Engineer: The target is a DUF583-containing protein from Desulfobacterales, and the binder is a nanobody, numbered sequentially along its chain.

Target sequence: MAKKTQPLSIIDQGLIIRGNIECDGELIIKGQVFGNIKAETLVIADTGIVESDCEVKNIIIGGDYNGNLTANGIMKILSTGKCSGKVLCQDMVVENGSTLNASVDCSLTD

Starting binder sequence: DVQLVESGGGLVQPGGSLRLSCAASESFIRGKMMAWYRQGPGEQRELVAVISADGGTAYADSVKGRFTISRDNAKNMVYLLMSNLRPEDTAVYYCNRGLRYPWGQGTQVTVSS

Predicted structure:
Amino acid sequence: MAKKTQPLSIIDQGLIIRGNIECDGELIIKGQVFGNIKAETLVIADTGIVESDCEVKNIIIGGDYNGNLTANGIMKILSTGKCSGKVLCQDMVVENGSTLNASVDCSLTD
Amino acid sequence: DVQLVESGGGLVQPGGSLRLSCAASESFIRGKMMAWYRQGPGEQRELVAVISADGGTAYADSVKGRFTISRDNAKNMVYLLMSNLRPEDTAVYYCNRGLRYPWGQGTQVTVSS
């Protein structure tokens, strides 16, 4: 049986990117990103700082996010996460301790 | 049809408390996040708090530590316990989860010295 593997990209601490990122799989951000992001799954680690317009399927926010976010699948904000800006999603799961200062619209439907 | 009915608002003094209630249709609330919003005079509607289906909560910085959102899934209810109220909390309070869904009438909270 062939193994199904998705690409994994990691922007580690100390890396600062300004520009456009398009990723076919999972993108983990421990560093800083300013600009635009398209990804299937975006994970912002607790050290991550993202100020970007983002179009993703799934997102997990453990760090600082600010921007216009569209999440077409799973969206979760971890206890360490802070989310500001505008959010369009189907549904949202939050952990106690997270902060949300965004315009939130969970009206996307299957 | 989506039906959202907010209640529990009123006139209170600064430092007072109120508990708001939101009744929603089962099909709207079951398994979904719900949120409280508020709109003060001449202001845009702003997010106050969210509660996900599993009971996790998040708050806007302006109300953190003073407001508590909770839900009763068996009764299809969402609540907002507001404590240590300030004049800046004066607003019409609404529950919903998306901008495209119909808004209820809201419930007026007035905090006056």
């Amino acid at each position: 049986m062939a193994k199904k593997t998705q690409p994994l990209s990691i922007i580690d601490q100390g890396l600062i990117i300004r520009g456009n990122i398009e990723c076919d799989g999972e993108l983990i951000i421990k560093g800083q990103v300013f600009g635009n992001i398209k990804a299937e799954t975006l994970v912002i680690a607790d050290t991550g700082i993202v100020e970007s317009d983002c179009e993703v399927k799934n997102i997990i926010i453990g760090g600082d996010y600010n921007g216009n976010l569209t999440a077409n699948g799973i969206m979760k904000i971890l206890s360490t996460g802070k989310c500001s800006g505008k959010v369009l999603c189907q549904d949202m799961v939050v952990e106690n301790g997270s902060t949300l200062n965004a315009s939130v619209d969970c009206s996307l439907t299957d | 049809d989506v039906q959202l009915v907010e209640s529990g608002g009123g006139l209170v003094q600064p430092g007072g408390s109120l508990r708001l209630s939101c009744a929603a249709s089962e099909s709207f609330i079951r398994g979904k996040m719900m949120a409280w919003y508020r709109q003060g005079p001449g202001e845009q509607r702003e997010l106050v708090a969210v509660i996900s289906a599993d009971g996790g909560t998040a708050y806007a910085d302006s109300v953190k530590g003073r407001f508590t959102i909770s839900r009763d899934n068996a009764k299809n209810m969402v609540y907002l316990l507001m404590s240590n109220l300030r004049p800046e909390d004066t607003a019409v309070y609404y529950c919903n989860r998306g901008l495209r869904y119909p808004w209820g009438q809201g419930t007026q909270v007035t905090v006056s010295s």

Analyst: Everything said here about structure or binding comes from computed prediction; none of it has been measured at the bench.

Engineer: Step one: thinking about Y59W with R100F for the binder. Worth it?

Analyst: Probably not; binding is predicted to fall a long way. In the incumbent, Tyr59 in CDR2 pairs backbone to backbone with target Leu100, while the Arg100 side chain in CDR3 hydrogen-bonds to target Ser107 and its backbone. The double variant gets no reliable predicted placement. Phe cannot replace Arg's polar bonds, which may contribute, but the swaps aren't separated. The starting design remains the incumbent.

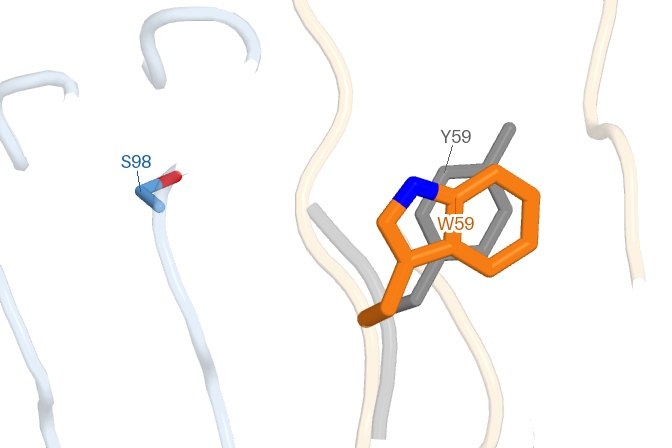
Y59W beside target Ser98, with the old side chain in gray, the new one in orange and the target in blue. Each close-up shows one of several predicted models, with close polar atoms joined by dashes; the text follows the consensus of the predictions, so the two can differ.

Engineer: Step two. Answer with up, down, or flat: how does A58Q plus Y101Q affect binding?

Analyst: Down, and steeply, by prediction. Ala58 in CDR2 rests against target Val94 and Ser98; Tyr101 in CDR3 lies against target Ser107. With both changed to Gln, the model no longer settles on a binding arrangement. A plausible reason is that Gln is bulkier and more polar than the small Ala, though losing the Tyr ring could matter as much. The incumbent is unchanged.

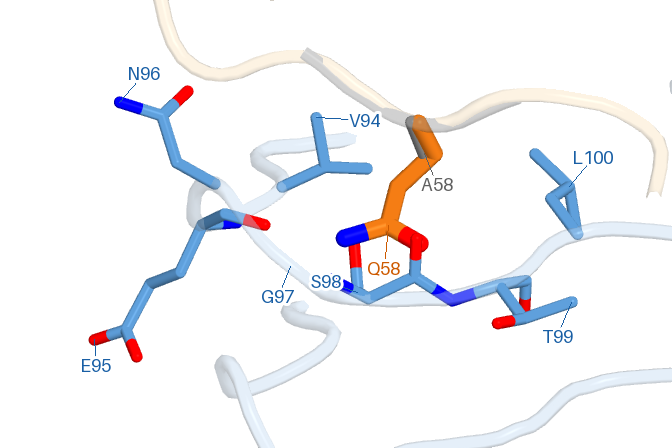
A58Q laid onto the earlier design's pose, near target Val94, Asn96, Ser98 and Leu100.

Engineer: Step three: would S52Y with L99N make the binder better?

Analyst: Probably not; it looks much worse in the predictions. Ser52 in CDR2 touches target Val93 and its side chain bonds to the backbone of Val94. Leu99 in CDR3 packs against target Asp105 and bonds to it through its own backbone. Neither set of contacts can be read with confidence in the variant. Tyr is far larger than Ser, so crowding at 52 is a reasonable suspicion, not a proven cause. The starting design stays.

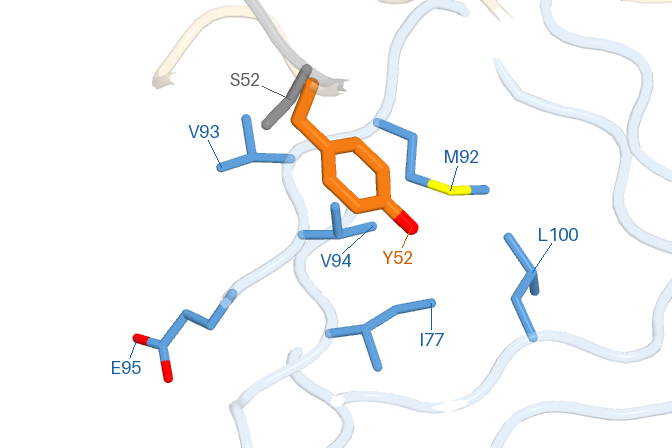
S52Y laid onto the earlier design's pose, near target Met92, Val93 and Val94.

Engineer: Step four: is the G98M, R100Y variant worth pursuing for binding?

Analyst: No, it is predicted to bind far worse. Gly98 in CDR3 only grazes target Asp105, Cys106 and Ser107, whereas its neighbor Arg100 makes side-chain hydrogen bonds at Ser107. The modelled complex becomes too uncertain to show what replaces them. Tyr lacks Arg's positive charge and Met adds bulk where there was none; either could be to blame. The incumbent holds.

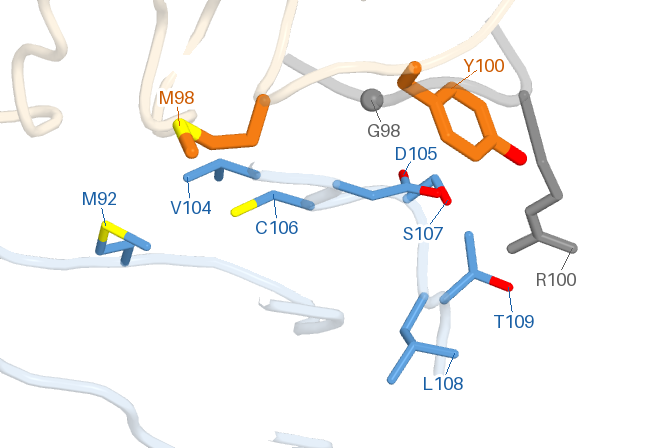
G98M and R100Y laid onto the earlier design's pose, near target Asp105, Cys106 and Ser107.

Engineer: Step five: evaluate how A58V with R97H affects this binder compared with the running best.

Analyst: It probably underperforms the reference, by a wide predicted margin. Ala58 sits against target Val94 and Ser98. Arg97 in CDR3 pairs with target Cys106 through its backbone, and its side chain also bonds to that residue's backbone. The variant yields no trustworthy interface. His is shorter than Arg, so the side-chain bond may be out of reach, but the added bulk of Val is an equally open explanation. Nothing carries forward.

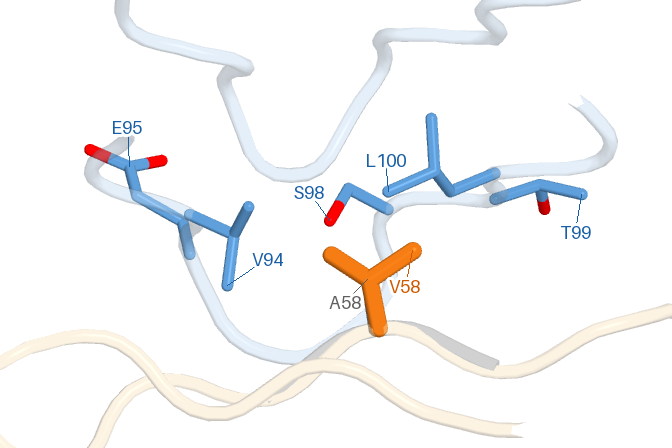
A58V laid onto the earlier design's pose, near target Val94, Ser98 and Leu100.

Engineer: Step six: would you expect S52I with Y59S to help this binder engage the target?

Analyst: No, it should hinder engagement badly, according to the model. Ser52 offers a hydroxyl that bonds to the backbone of target Val94; Tyr59 pairs with Leu100 through its backbone. Ile has no polar group to keep the first bond, which may be part of the loss. Ser at 59 also removes an aromatic ring, and the prediction cannot divide the blame. The starting design is still the incumbent.

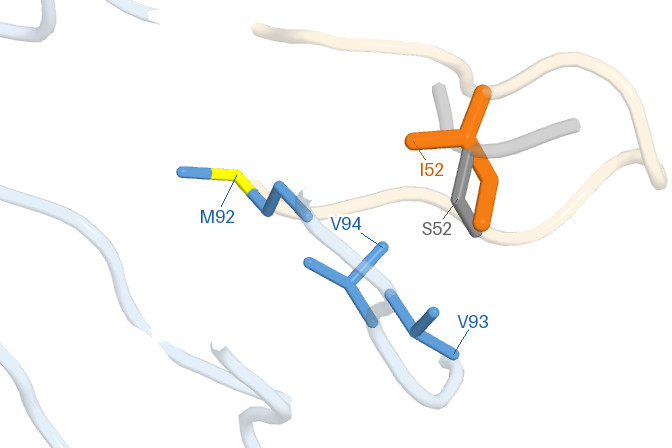
S52I near target Met92, Val93 and Val94.

Engineer: Step seven: thinking about G56P with R100K for the binder. Worth it?

Analyst: Probably not; a large fall in binding is predicted. Here the new contacts are visible. Pro56 in CDR2 gains packing on target Val94 and Glu95, where Gly56 made only slight contact. Lys100 still lies against Ser107 but loses both of Arg's side-chain hydrogen bonds there, and Ser52 gives up its packing on Val93. Charge alone therefore seems not to replace Arg100, though Pro56 may share the fault. The incumbent stays put.

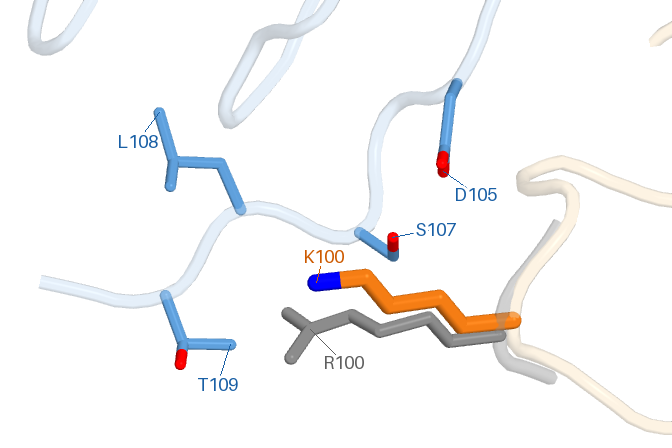
R100K near target Asp105, Ser107 and Thr109.

Engineer: Step eight. Answer with up, down, or flat: how does S52T plus A58G affect binding?

Analyst: Down, by a large predicted amount. Ser52 bonds to the Val94 backbone and touches Val93; Ala58 packs on Val94 and Ser98. Thr keeps a hydroxyl but adds a methyl group, while Gly removes the little side chain Ala has. The model commits to no interface, so whether extra size at 52 or lost packing at 58 matters more is unresolved. Neither swap is kept.

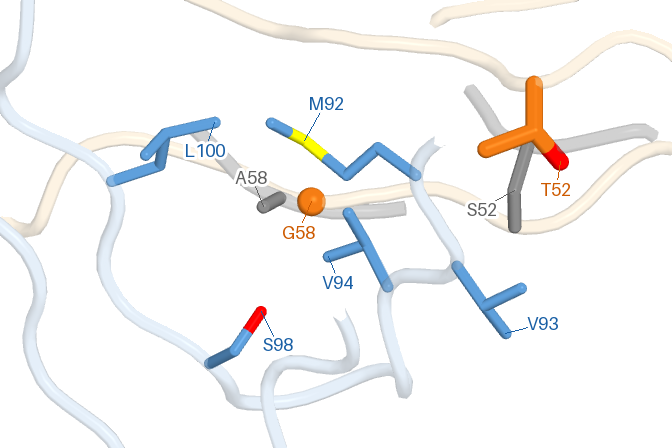
S52T and A58G near target Val93, Val94, Ser98 and Leu100.

Engineer: Step nine: would R97Q with L99Y make the binder better?

Analyst: Probably not; it looks much worse by prediction. Arg97 holds target Cys106 through both backbone and side chain, and Leu99 packs on Asp105 while bonding to it through its backbone. Confidence in the docked arrangement disappears with the pair. Gln is polar but shorter and uncharged, so it may be a poor stand-in for Arg; the larger Tyr at 99 is a second suspect. The same incumbent continues.

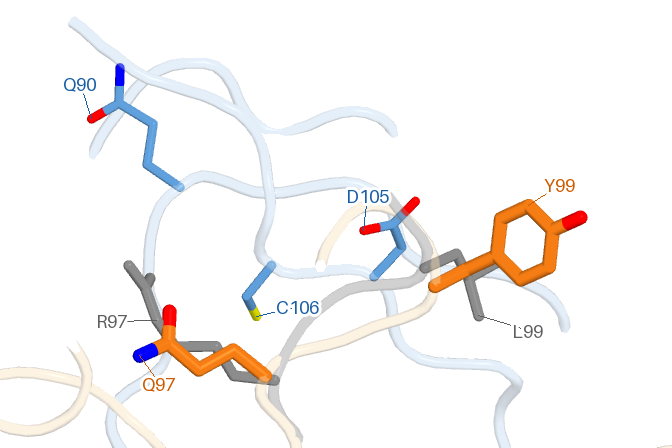
R97Q and L99Y laid onto the earlier design's pose, near target Gln90, Asp105 and Cys106.

Engineer: Step ten: is the R97P, Y101T variant worth pursuing for binding?

Analyst: No, it is predicted to bind far worse. Arg97 makes its two kinds of hydrogen bond to target Cys106, and Tyr101 rests on Ser107. Pro has no polar side chain to replace Arg's, and Thr is much smaller than Tyr, so both contacts are likely weakened. The model gives no dependable pose to confirm that. The incumbent is retained.

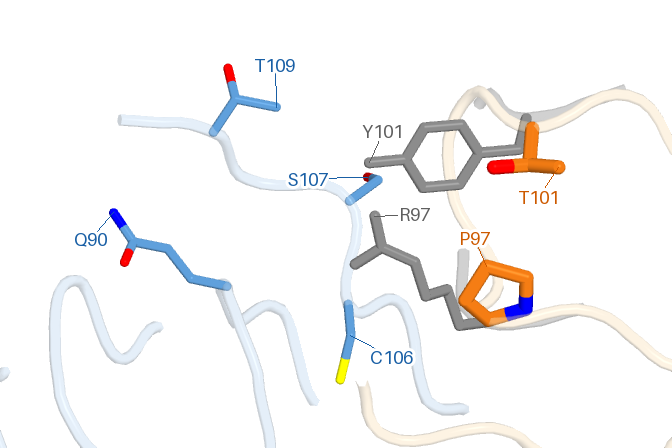
R97P and Y101T laid onto the earlier design's pose, near target Cys106, Ser107 and Thr109.

Engineer: Step eleven: evaluate how R97L with Y101Q affects this binder compared with the running best.

Analyst: It probably underperforms the reference, again by a large predicted gap. The same two CDR3 contacts are at stake: Arg97 with target Cys106, and Tyr101 with Ser107. Leu cannot form Arg's side-chain hydrogen bond, a likely contributor, while Gln gives up Tyr's aromatic ring. The resulting pose is too doubtful to assign shares. The starting design carries on.

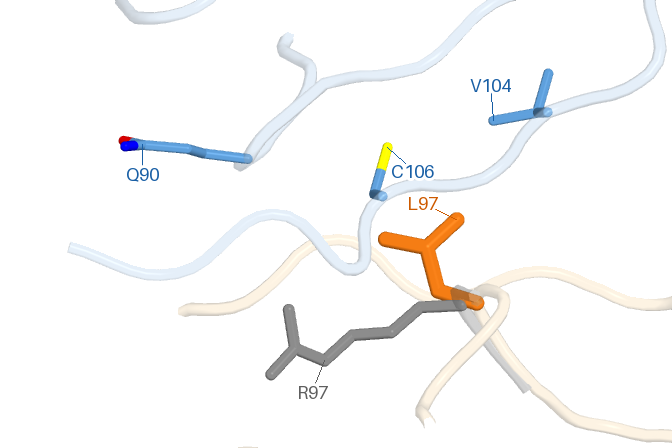
R97L laid onto the earlier design's pose, near target Gln90, Val104 and Cys106.

Engineer: Step twelve: would you expect G31I with R97I to help this binder engage the target?

Analyst: No, it should hinder engagement severely, the predictions suggest. Gly31 in CDR1 has only a light touch on target Asp91; Arg97 is much more involved, at Cys106. Ile at 97 removes the charge and the polar side chain, which may explain the loss, but a bulky Ile at 31 arrives at the same time. No interface is predicted confidently. The incumbent does not change.

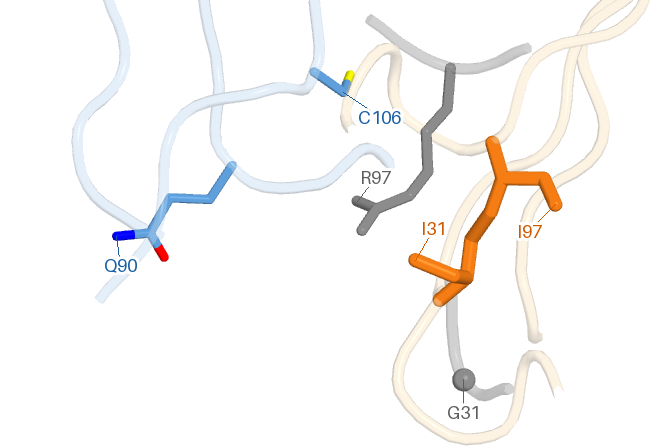
G31I and R97I laid onto the earlier design's pose, near target Gln90 and Cys106.

Engineer: Step thirteen: thinking about S52A with L99S for the binder. Worth it?

Analyst: Probably, yes. A clear gain in binding is predicted. Ala52 loses Ser's bond to the Val94 backbone and keeps only light contact with Met92, Val93 and Val94. Ser99 keeps the backbone bond to target Asp105 and adds a side-chain bond to it, replacing Leu's packing. A polar residue beside an acidic one is a sensible match and may drive the gain. Leu47 also picks up Val104, and Ala58 picks up Leu100. This pair becomes the incumbent.

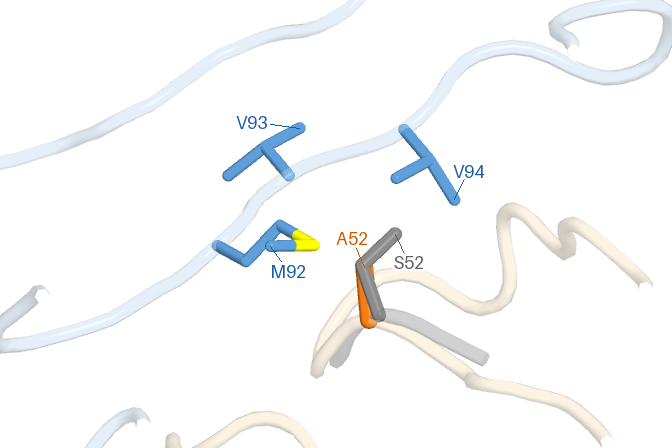
S52A near target Met92, Val93 and Val94.

Engineer: Step fourteen. Answer with up, down, or flat: how does Y59F plus S99L affect binding?

Analyst: Down, and by a lot, in the predictions. Tyr59 has only a slight touch on target Leu100 in this comparison, while Ser99 bonds to Asp105 through backbone and side chain. Returning Leu to 99 removes that side-chain bond, which may hurt, but Phe59 changes too. The variant's own contacts are not reliably modelled. The incumbent keeps Ala52, Tyr59 and Ser99.

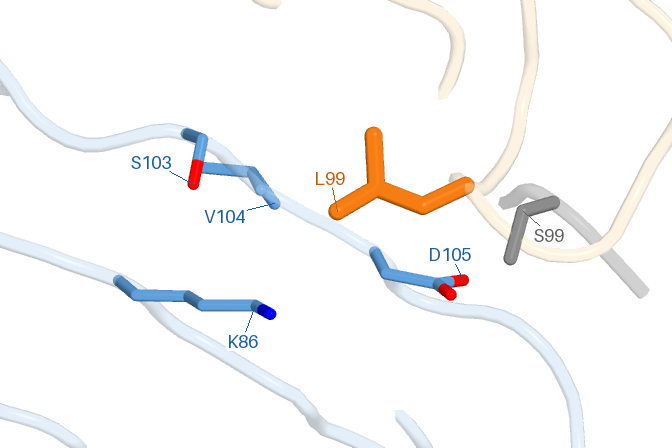
S99L near target Ser103, Val104 and Asp105.

Engineer: Step fifteen: would T57Q with A58G make the binder better?

Analyst: Probably, yes; the predicted improvement is plain. The contacts do not explain it. Gln57 in CDR2 keeps the backbone bond to target Asn96 but loses Thr's side-chain bond, and Gly58 merely brushes Val94, Ser98 and Leu100, where Ala58 packed on Val94 and Leu100. Both swaps join the incumbent.

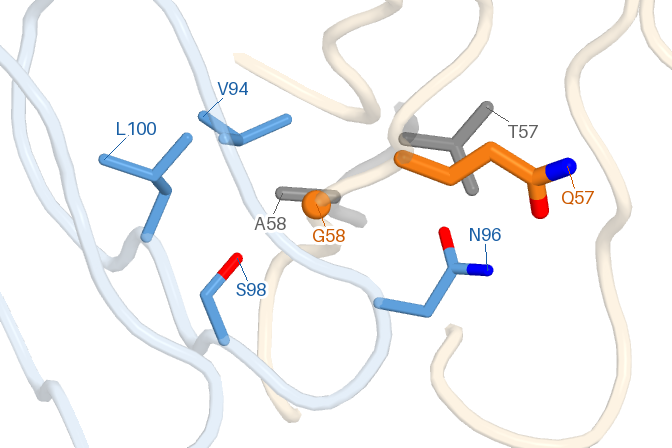
T57Q and A58G near target Val94, Asn96, Ser98 and Leu100.

Engineer: Step sixteen: is the A52S, Y59F variant worth pursuing for binding?

Analyst: Yes, it is predicted to bind better, by a clear step. Ser52 keeps the packing on target Val93 and restores the side-chain bond to the Val94 backbone. Phe59 pairs through its backbone with Ser98 as well as Leu100, while Lys64 loses a bond to the Ser98 backbone. The restored polar contact at 52 may help, but the two swaps arrive together. Both are carried forward.

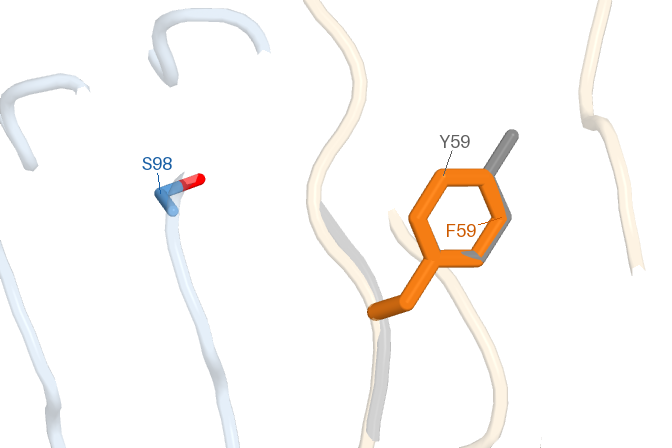
Y59F near target Ser98.

Engineer: Which design finishes best, and what does it change?

Analyst: The last incumbent does, and it is predicted to be far better than the start. It carries T57Q, A58G, Y59F and L99S; position 52 is Ser again.

Final binder sequence: DVQLVESGGGLVQPGGSLRLSCAASESFIRGKMMAWYRQGPGEQRELVAVISADGGQGFADSVKGRFTISRDNAKNMVYLLMSNLRPEDTAVYYCNRGSRYPWGQGTQVTVSS

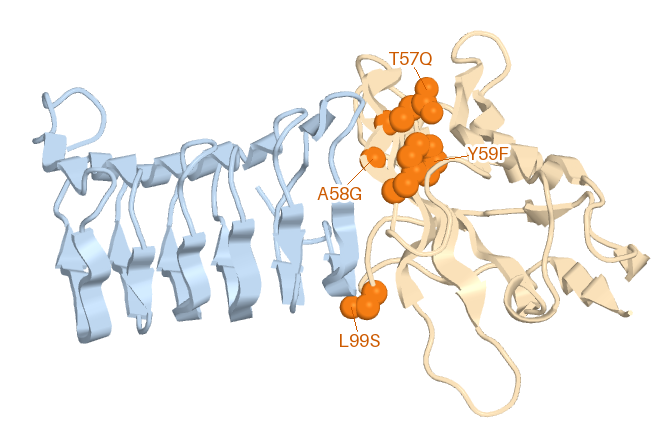
The whole final complex, with the target in pale blue, the binder in pale orange and side chains that differ from the start as orange spheres.

Engineer: What does this target want from a binder?

Analyst: The predictions favor CDR2 lying along target residues 93 to 100 and CDR3 along 105 to 109, with Met33 in CDR1 reaching Asp91, Met92 and Cys106.

Position 52 favors a small side chain: Ser or Ala appears in improved designs, while Tyr, Ile and Thr appear only in failures. At 58, Gly succeeds beside Gln57 but fails beside Thr52, so context matters; Gln and Val fare badly in their pairs. At 59, Phe is workable, though not in every combination.

In CDR3, Ser99 suits acidic Asp105, and Leu, Asn and Tyr there never appear in a gain. Keep Arg97, Arg100 and Tyr101: every tested replacement coincides with a large predicted loss, though always alongside another swap. Arg97's side-chain bond is absent from the final model, so its backbone pairing with Cys106 may matter more. Be wary, too, of bulk at Gly31, Gly56 and Gly98, where each single test fails in company.